Q: What is the target, and where does the binder meet it?

A: It is a carrier domain-containing protein from Streptomyces. The site is mostly helical, with a largely nonpolar surface bordered by charged side chains. All structures here are computer models, and every binding outcome is a prediction drawn from them, not a measurement.

Q: The target sequence is: MEAQEEIERWVLSVCEKIGLRAADVNADFFEAGGNSLAAMKIISQAEETFGEDALPPDDLFSRSTVREIAACILANSGRAPVTSES

The starting design, a 91-residue minibinder, is: ENIEELLKKAKSGNGSPEDVLDELQDFIDELEKEVDPDDEDEKEYFEGMKFFLKKFKKYLKSGGYSEETLQILLFMLIELIIMFIEYKENQ

Here is the predicted structure of the unmutated complex.
Amino acid sequence: MEAQEEIERWVLSVCEKIGLRAADVNADFFEAGGNSLAAMKIISQAEETFGEDALPPDDLFSRSTVREIAACILANSGRAPVTSES
Amino acid sequence: ENIEELLKKAKSGNGSPEDVLDELQDFIDELEKEVDPDDEDEKEYFEGMKFFLKKFKKYLKSGGYSEETLQILLFMLIELIIMFIEYKENQ
Repeated sequence: MEAQEEIERWVLSVCEKIGLRAADVNADFFEAGGNSLAAMKIISQAEETFGEDALPPDDLFSRSTVREIAACILANSGRAPVTSES
Repeated sequence: ENIEELLKKAKSGNGSPEDVLDELQDFIDELEKEVDPDDEDEKEYFEGMKFFLKKFKKYLKSGGYSEETLQILLFMLIELIIMFIEYKENQ
């Protein structure tokens, strides 16, 4: 459950490094100033950090808030549906 | 300019994705000659072009792509090309 919040903070930090004005997890990547160059930067950094195709470009265009981007990365980073463990 | 022809091909779905890729590769190779190696913004635009071109090639090779994914990659690549051209014109 904390993984989603960790990725959200990571996304916010990347947006800040790129120069976007993303105030919180409800910020939309493109409304914050994102363009194709910013998209390249965040997609490539997500792949370096979380694995190849962690943030597919079509997912970024469709689900572009910080929260949604983090959810996409979490889902694609090799999430294992583990049914055991208490 | 050549970019209007590429947009028409992308919009129409005319030709194979491989043909669009080859024309984009050639066009980007020509744009590389226009990049000022001392201008960091021009280098970043060109790096973005190459990044999305590589992704386009990867998805075509894998065969696991959707048509929507290719169209989004093409849109992002064309946007970068336009941004670079406009940047050069406003120098």

How do they fit together?

A: The binder uses its third and fourth helices. On helix 3, F51 and F52 lie against target M40 and its neighbors, while E44, K55 and R-free lysine K58 form salt bridges. Helix 4 runs across target S36, P57, D58 and F61. This design is the first reference, and each mutant is made from, and compared with, the best design so far.

Q: After K58→N + L73→R + L80→T, does the binder attach better?

A: No, it is predicted to attach far less well. In the reference, binder K58 pairs with target E52 and D53, L73 rests on target P57, and L80 on target S36 and L37. The mutant has no reliable modeled placement, so its contacts are unknown. Making two nonpolar contacts polar while removing a charge may be too much, but no single mutation can be blamed.

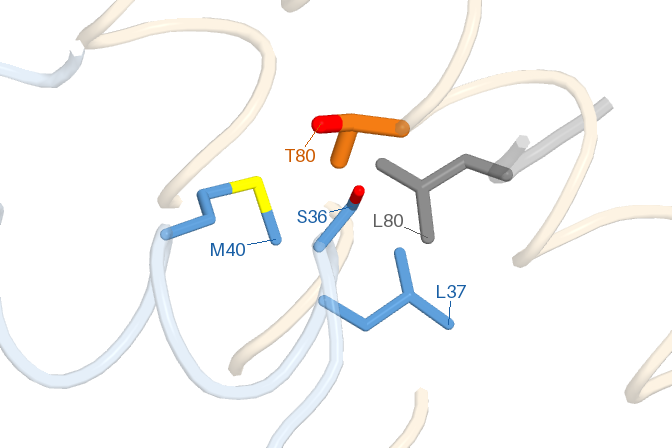
Binder L80→T near target S36, L37 and M40, with the old side chain in gray, the new one in orange and target residues in blue. Throughout, dashed lines are the polar contacts of just the one model drawn; the text counts only contacts that most of the models share.

Q: Does Y59→R leave affinity intact?

A: Yes, predicted affinity is about the same. On helix 3, the tyrosine only grazes target D53 and P57, while arginine forms a salt bridge with target D58. Water may compete with such a pair, leaving little net gain. Y59 stays.

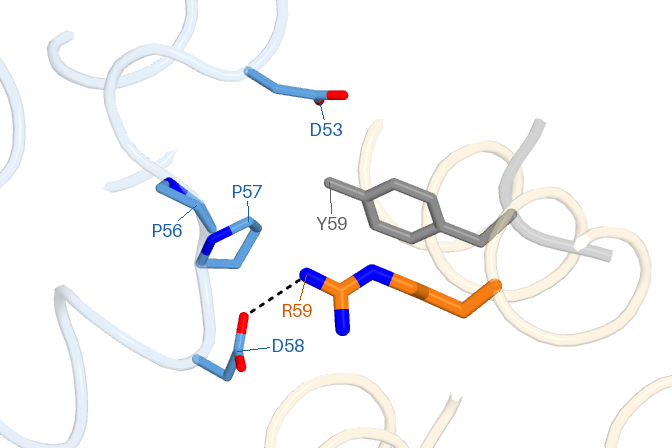
Binder Y59→R near target D53, P56, P57 and D58.

Q: How does K58→Y compare with the reference?

A: It matches the reference closely in the prediction. This helix 3 position trades salt bridges with target E52 and D53 for a ring lying against E52. Either the bridges contribute little or the ring compensates. The lysine is kept.

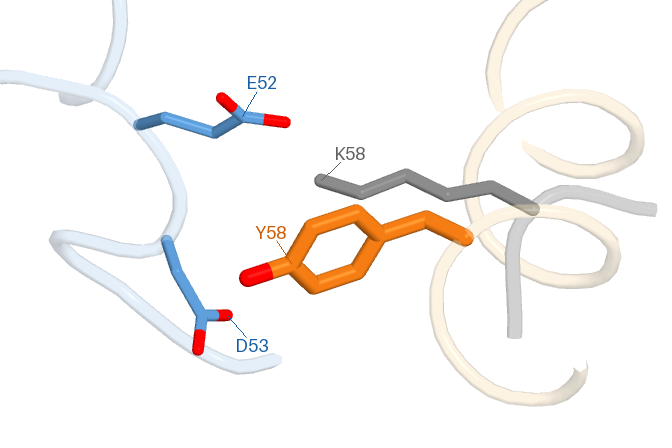
Binder K58→Y near target E52 and D53.

Q: Is I72→T likely to harm binding?

A: No, it is likely neutral. Threonine touches the same target residues from helix 4 as isoleucine: P57, D58 and F61. Both branch close to the backbone, which may let the smaller, more polar residue stand in. I72 remains.

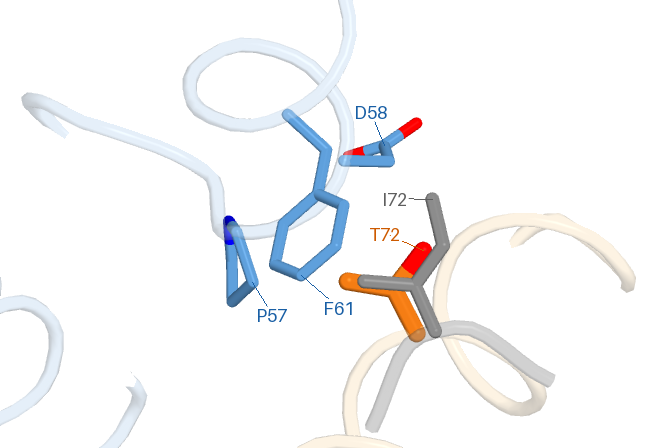
Binder I72→T near target P57, D58 and F61.

Q: Does the binder attach better after M76→F?

A: Yes, it is predicted to attach better. On helix 4, methionine touches target S36 and F61. Phenylalanine keeps both, along with the backbone hydrogen bond to S36, and also reaches target F30, A39 and P57. The broad, rigid ring probably fills this nonpolar hollow more completely. This mutant becomes the reference.

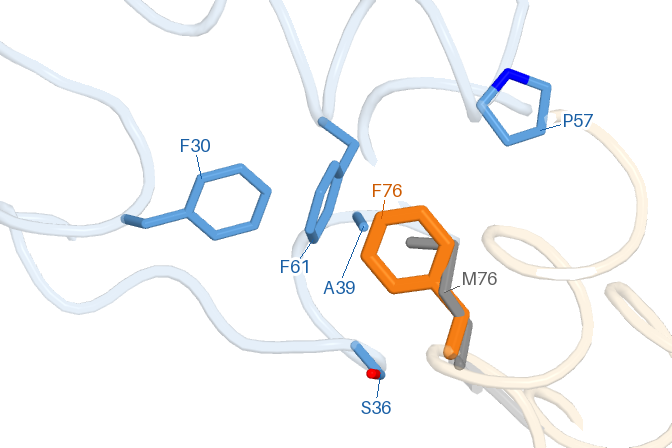
Binder M76→F near target F30, S36, A39, P57 and F61.

Q: Does I3→P + K58→R + Y87→H leave affinity intact?

A: Predicted affinity actually increases. In the current reference, binder K58 pairs only with target E52, whereas arginine, with its wider charged group, engages both E52 and D53. Binder positions 3, in helix 1, and 87, in helix 4, make no lasting target contact before or after. Elsewhere, binder Y45 gains contact with target L37, and binder F52 loses target S36. The arginine is a plausible contributor, but its effect is not isolated. All three mutations enter the reference.

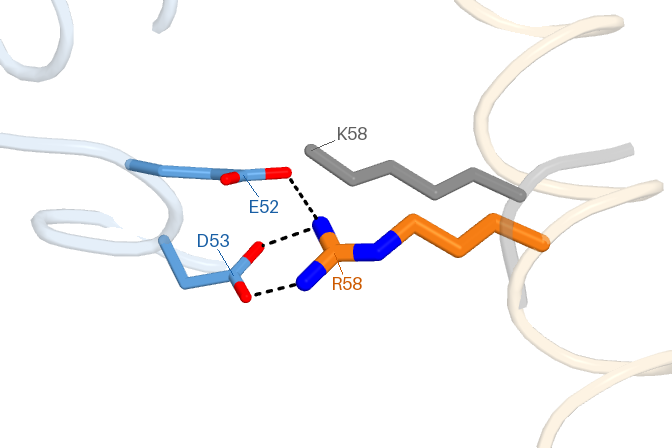
Binder K58→R near target E52 and D53.

Q: How does L73→Y compare in affinity?

A: It is predicted to be about level with the reference. Both side chains reach from helix 4 to target P57, and the larger ring finds no additional partner. Leucine stays.

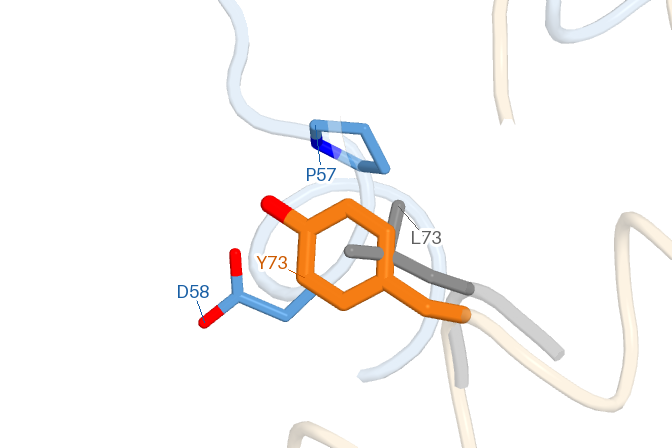
Binder L73→Y near target P57 and D58.

Q: Is G48→L + Y59→W + F76→N likely to be harmful?

A: Yes, the predicted harm is large. Binder N76 hydrogen-bonds to target S36 and still touches F61, but gives up F30, A39 and P57. On helix 3, G48 only brushes target M40, while leucine meets target K41; W59 settles against target D58, which the tyrosine hardly reaches.

Other contacts shift too. Binder E44 loses target L37 and K41, binder F51 loses M40 and gains E47, and binder L77 and L80 pick up M40. A small polar residue in the hollow and added bulk at 48 could both disturb the fit, but their effects cannot be separated. None of the three is kept.

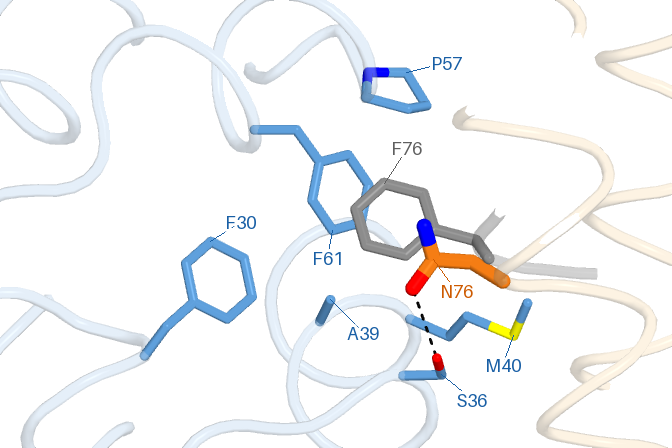
Binder F76→N near target F30, S36, A39, M40, P57 and F61.

Q: After E44→Y + R58→Y + F76→L, does the binder attach better?

A: No, predicted binding is much weaker. Binder Y44 still touches target L37 and K41 but cannot form the salt bridge with K41. Y58 lies against target D53 in place of two salt bridges. L76 keeps target S36 and F61 but misses F30, A39 and P57.

Binder F52 also loses target P57, although binder I72 gains it and Y59 hydrogen-bonds to target D53. Since tyrosine at 58 is tolerated alone in the starting design, suspicion falls more on the other two mutations, without proof. The reference stands.

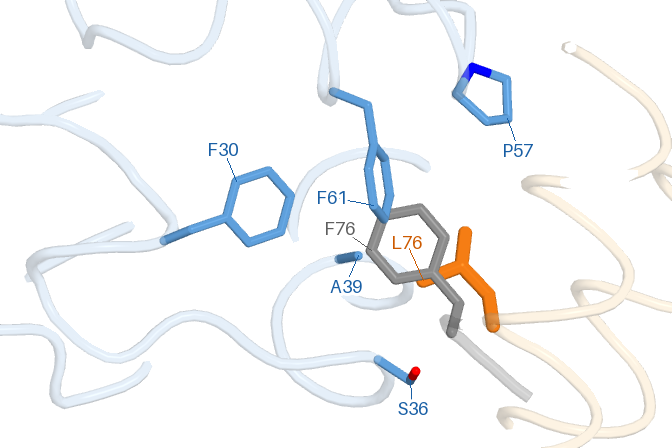
Binder F76→L near target F30, S36, A39, P57 and F61.

Q: Does K55→Y leave affinity intact?

A: No, predicted affinity drops. From helix 3, lysine forms a salt bridge with target E47 and touches P57. Tyrosine keeps P57 and hydrogen-bonds to target D53, but loses that bridge. Binder R58 picks up a bridge to target E47, apparently without making up the loss. A positive charge seems to suit this spot beside the target's acidic residues, and K55 stays.

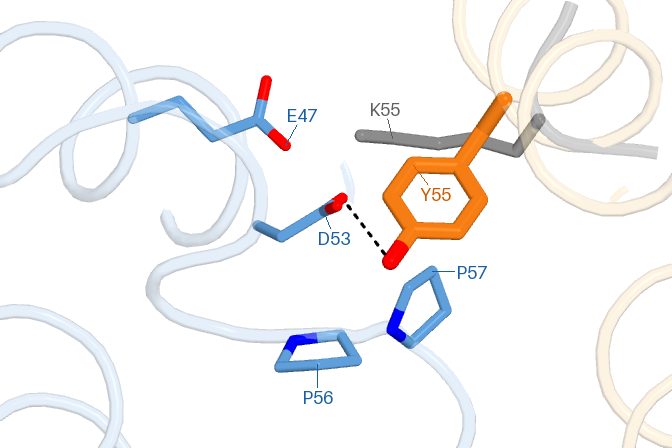
Binder K55→Y near target E47, D53, P56 and P57.

Q: How does E47→Y, on the binder, compare with the reference?

A: The two are closely matched in predicted affinity. Although this position is on helix 3, neither side chain holds a contact with the target, so little change makes sense. The glutamate remains.

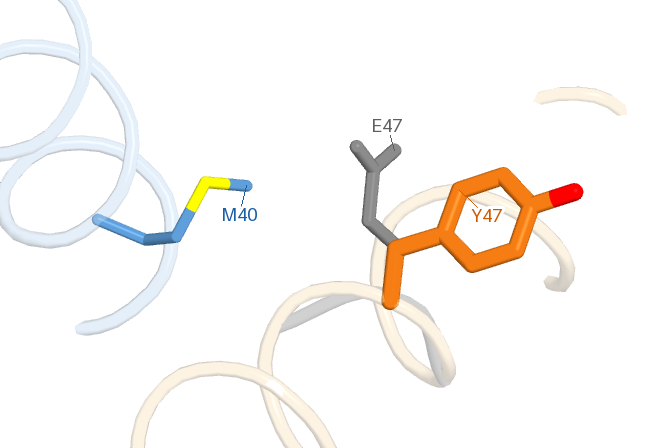
Binder E47→Y near target M40.

Q: Is F51→Y likely to harm binding?

A: Yes, it is likely harmful. Tyrosine keeps this helix 3 position's contacts with target M40, I43 and S44, and even adds a hydrogen bond to target E47. The contacts alone do not explain the loss. Perhaps drawing the hydroxyl out of water costs more than the bond returns. F51 is kept.

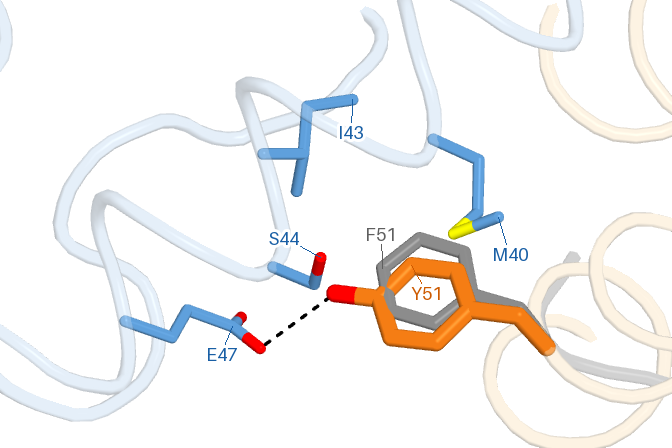
Binder F51→Y near target M40, I43, S44 and E47.

Q: Does the binder attach better after E1→S?

A: Yes, the prediction is that it attaches better. The binder's first residue lies in a loop and has no persistent target contact in either form, so the contacts offer no explanation. S1 joins the reference.

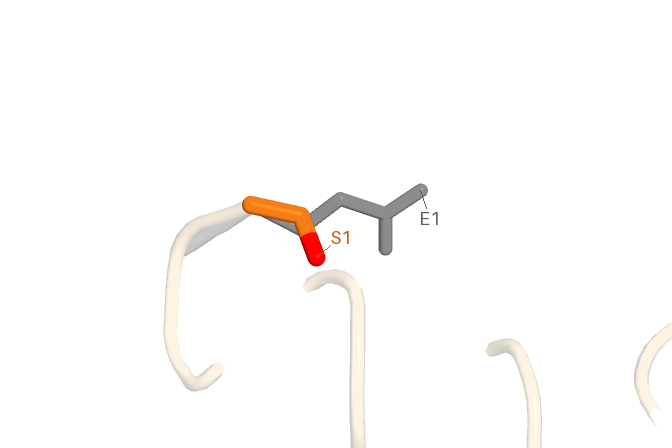
Binder E1→S, with no target residue close enough to be drawn.

Q: Does G48→A leave affinity intact?

A: Yes, it is expected to be intact. Alanine's methyl group turns a glancing contact with target M40 into a closer one, and binder K55 gains a salt bridge with target D53. There seems to be room for a methyl here, but no clear benefit. Glycine stays.

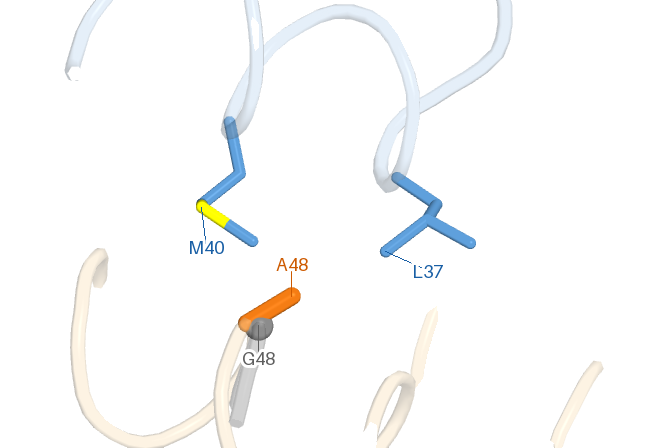
Binder G48→A near target L37 and M40.

Q: How does K55→R + R58→F + I72→V compare?

A: It falls short of the reference in predicted affinity. Binder R55 keeps the bridge to target E47 but loses P57. F58 lies against target E52, giving up the bridges to E52 and D53. V72 retains target D58 and F61 and adds P57. The lost charge or the altered fit at 55 might matter, though the earlier tolerance of tyrosine at 58 cautions against blaming charge alone. None is carried forward.

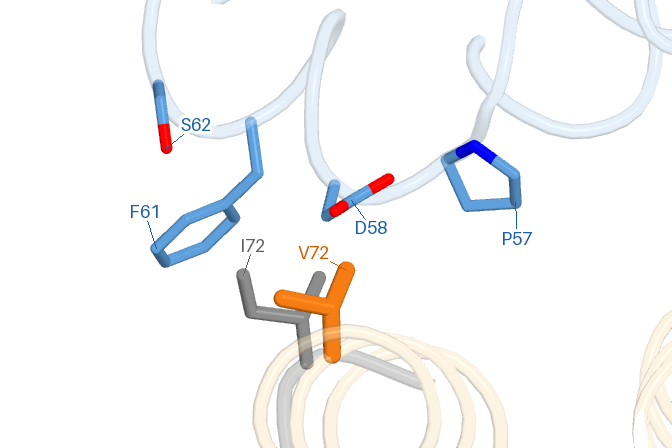
Binder I72→V near target P57, D58, F61 and S62.

Q: Is F51→E + E68→Q + F76→Y likely to be harmful?

A: Yes, binding is predicted to suffer. Binder E51 keeps only target M40, losing I43 and S44, and brings a negative charge to a largely nonpolar patch. Position 68, on helix 4, just skims target S62 either way. Y76 keeps target S36, A39, P57 and F61 and hydrogen-bonds to the backbone of the latter two, but loses F30. The changes at 51 and 76 are both plausible causes, and the reference is unchanged.

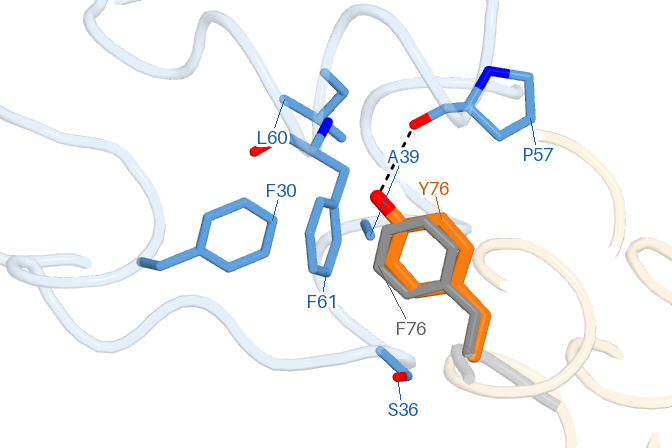
Binder F76→Y near target F30, S36, A39, P57, L60 and F61.

Q: Which design is best overall?

A: The one carrying E1→S + I3→P + K58→R + M76→F + Y87→H. It is predicted to bind far better than the start, with a confidently modeled interface. Its sequence is: SNPEELLKKAKSGNGSPEDVLDELQDFIDELEKEVDPDDEDEKEYFEGMKFFLKKFKRYLKSGGYSEETLQILLFFLIELIIMFIEHKENQ

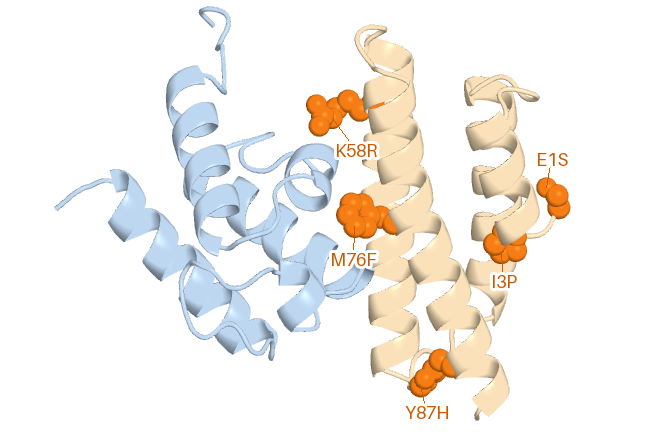
The final complex, with the target in pale blue, the binder in pale orange and side chains that differ from the start as orange spheres.

Q: What does this target want from a binder?

A: The predictions favor a nonpolar center built on phenylalanines. Binder F76 fills the hollow formed by target F30, S36, A39, P57 and F61, while F51 and F52 cover target M40 and I43. Binder I72, L73, F75 and L80 extend that surface, with some latitude at 72 and 73.

Around it, the favored design has matching polar partners: binder K55 for target E47, R58 for target E52 and D53, E44 for target K41, and hydrogen bonds from T69 to target D58 and E79 to target S36. Among these, the evidence is clearest for lysine at 55.

The predictions argue against tyrosine at 51 or 55 and, less directly, against smaller or more polar residues at 76. An extra hydrogen bond or salt bridge does not by itself promise better predicted binding.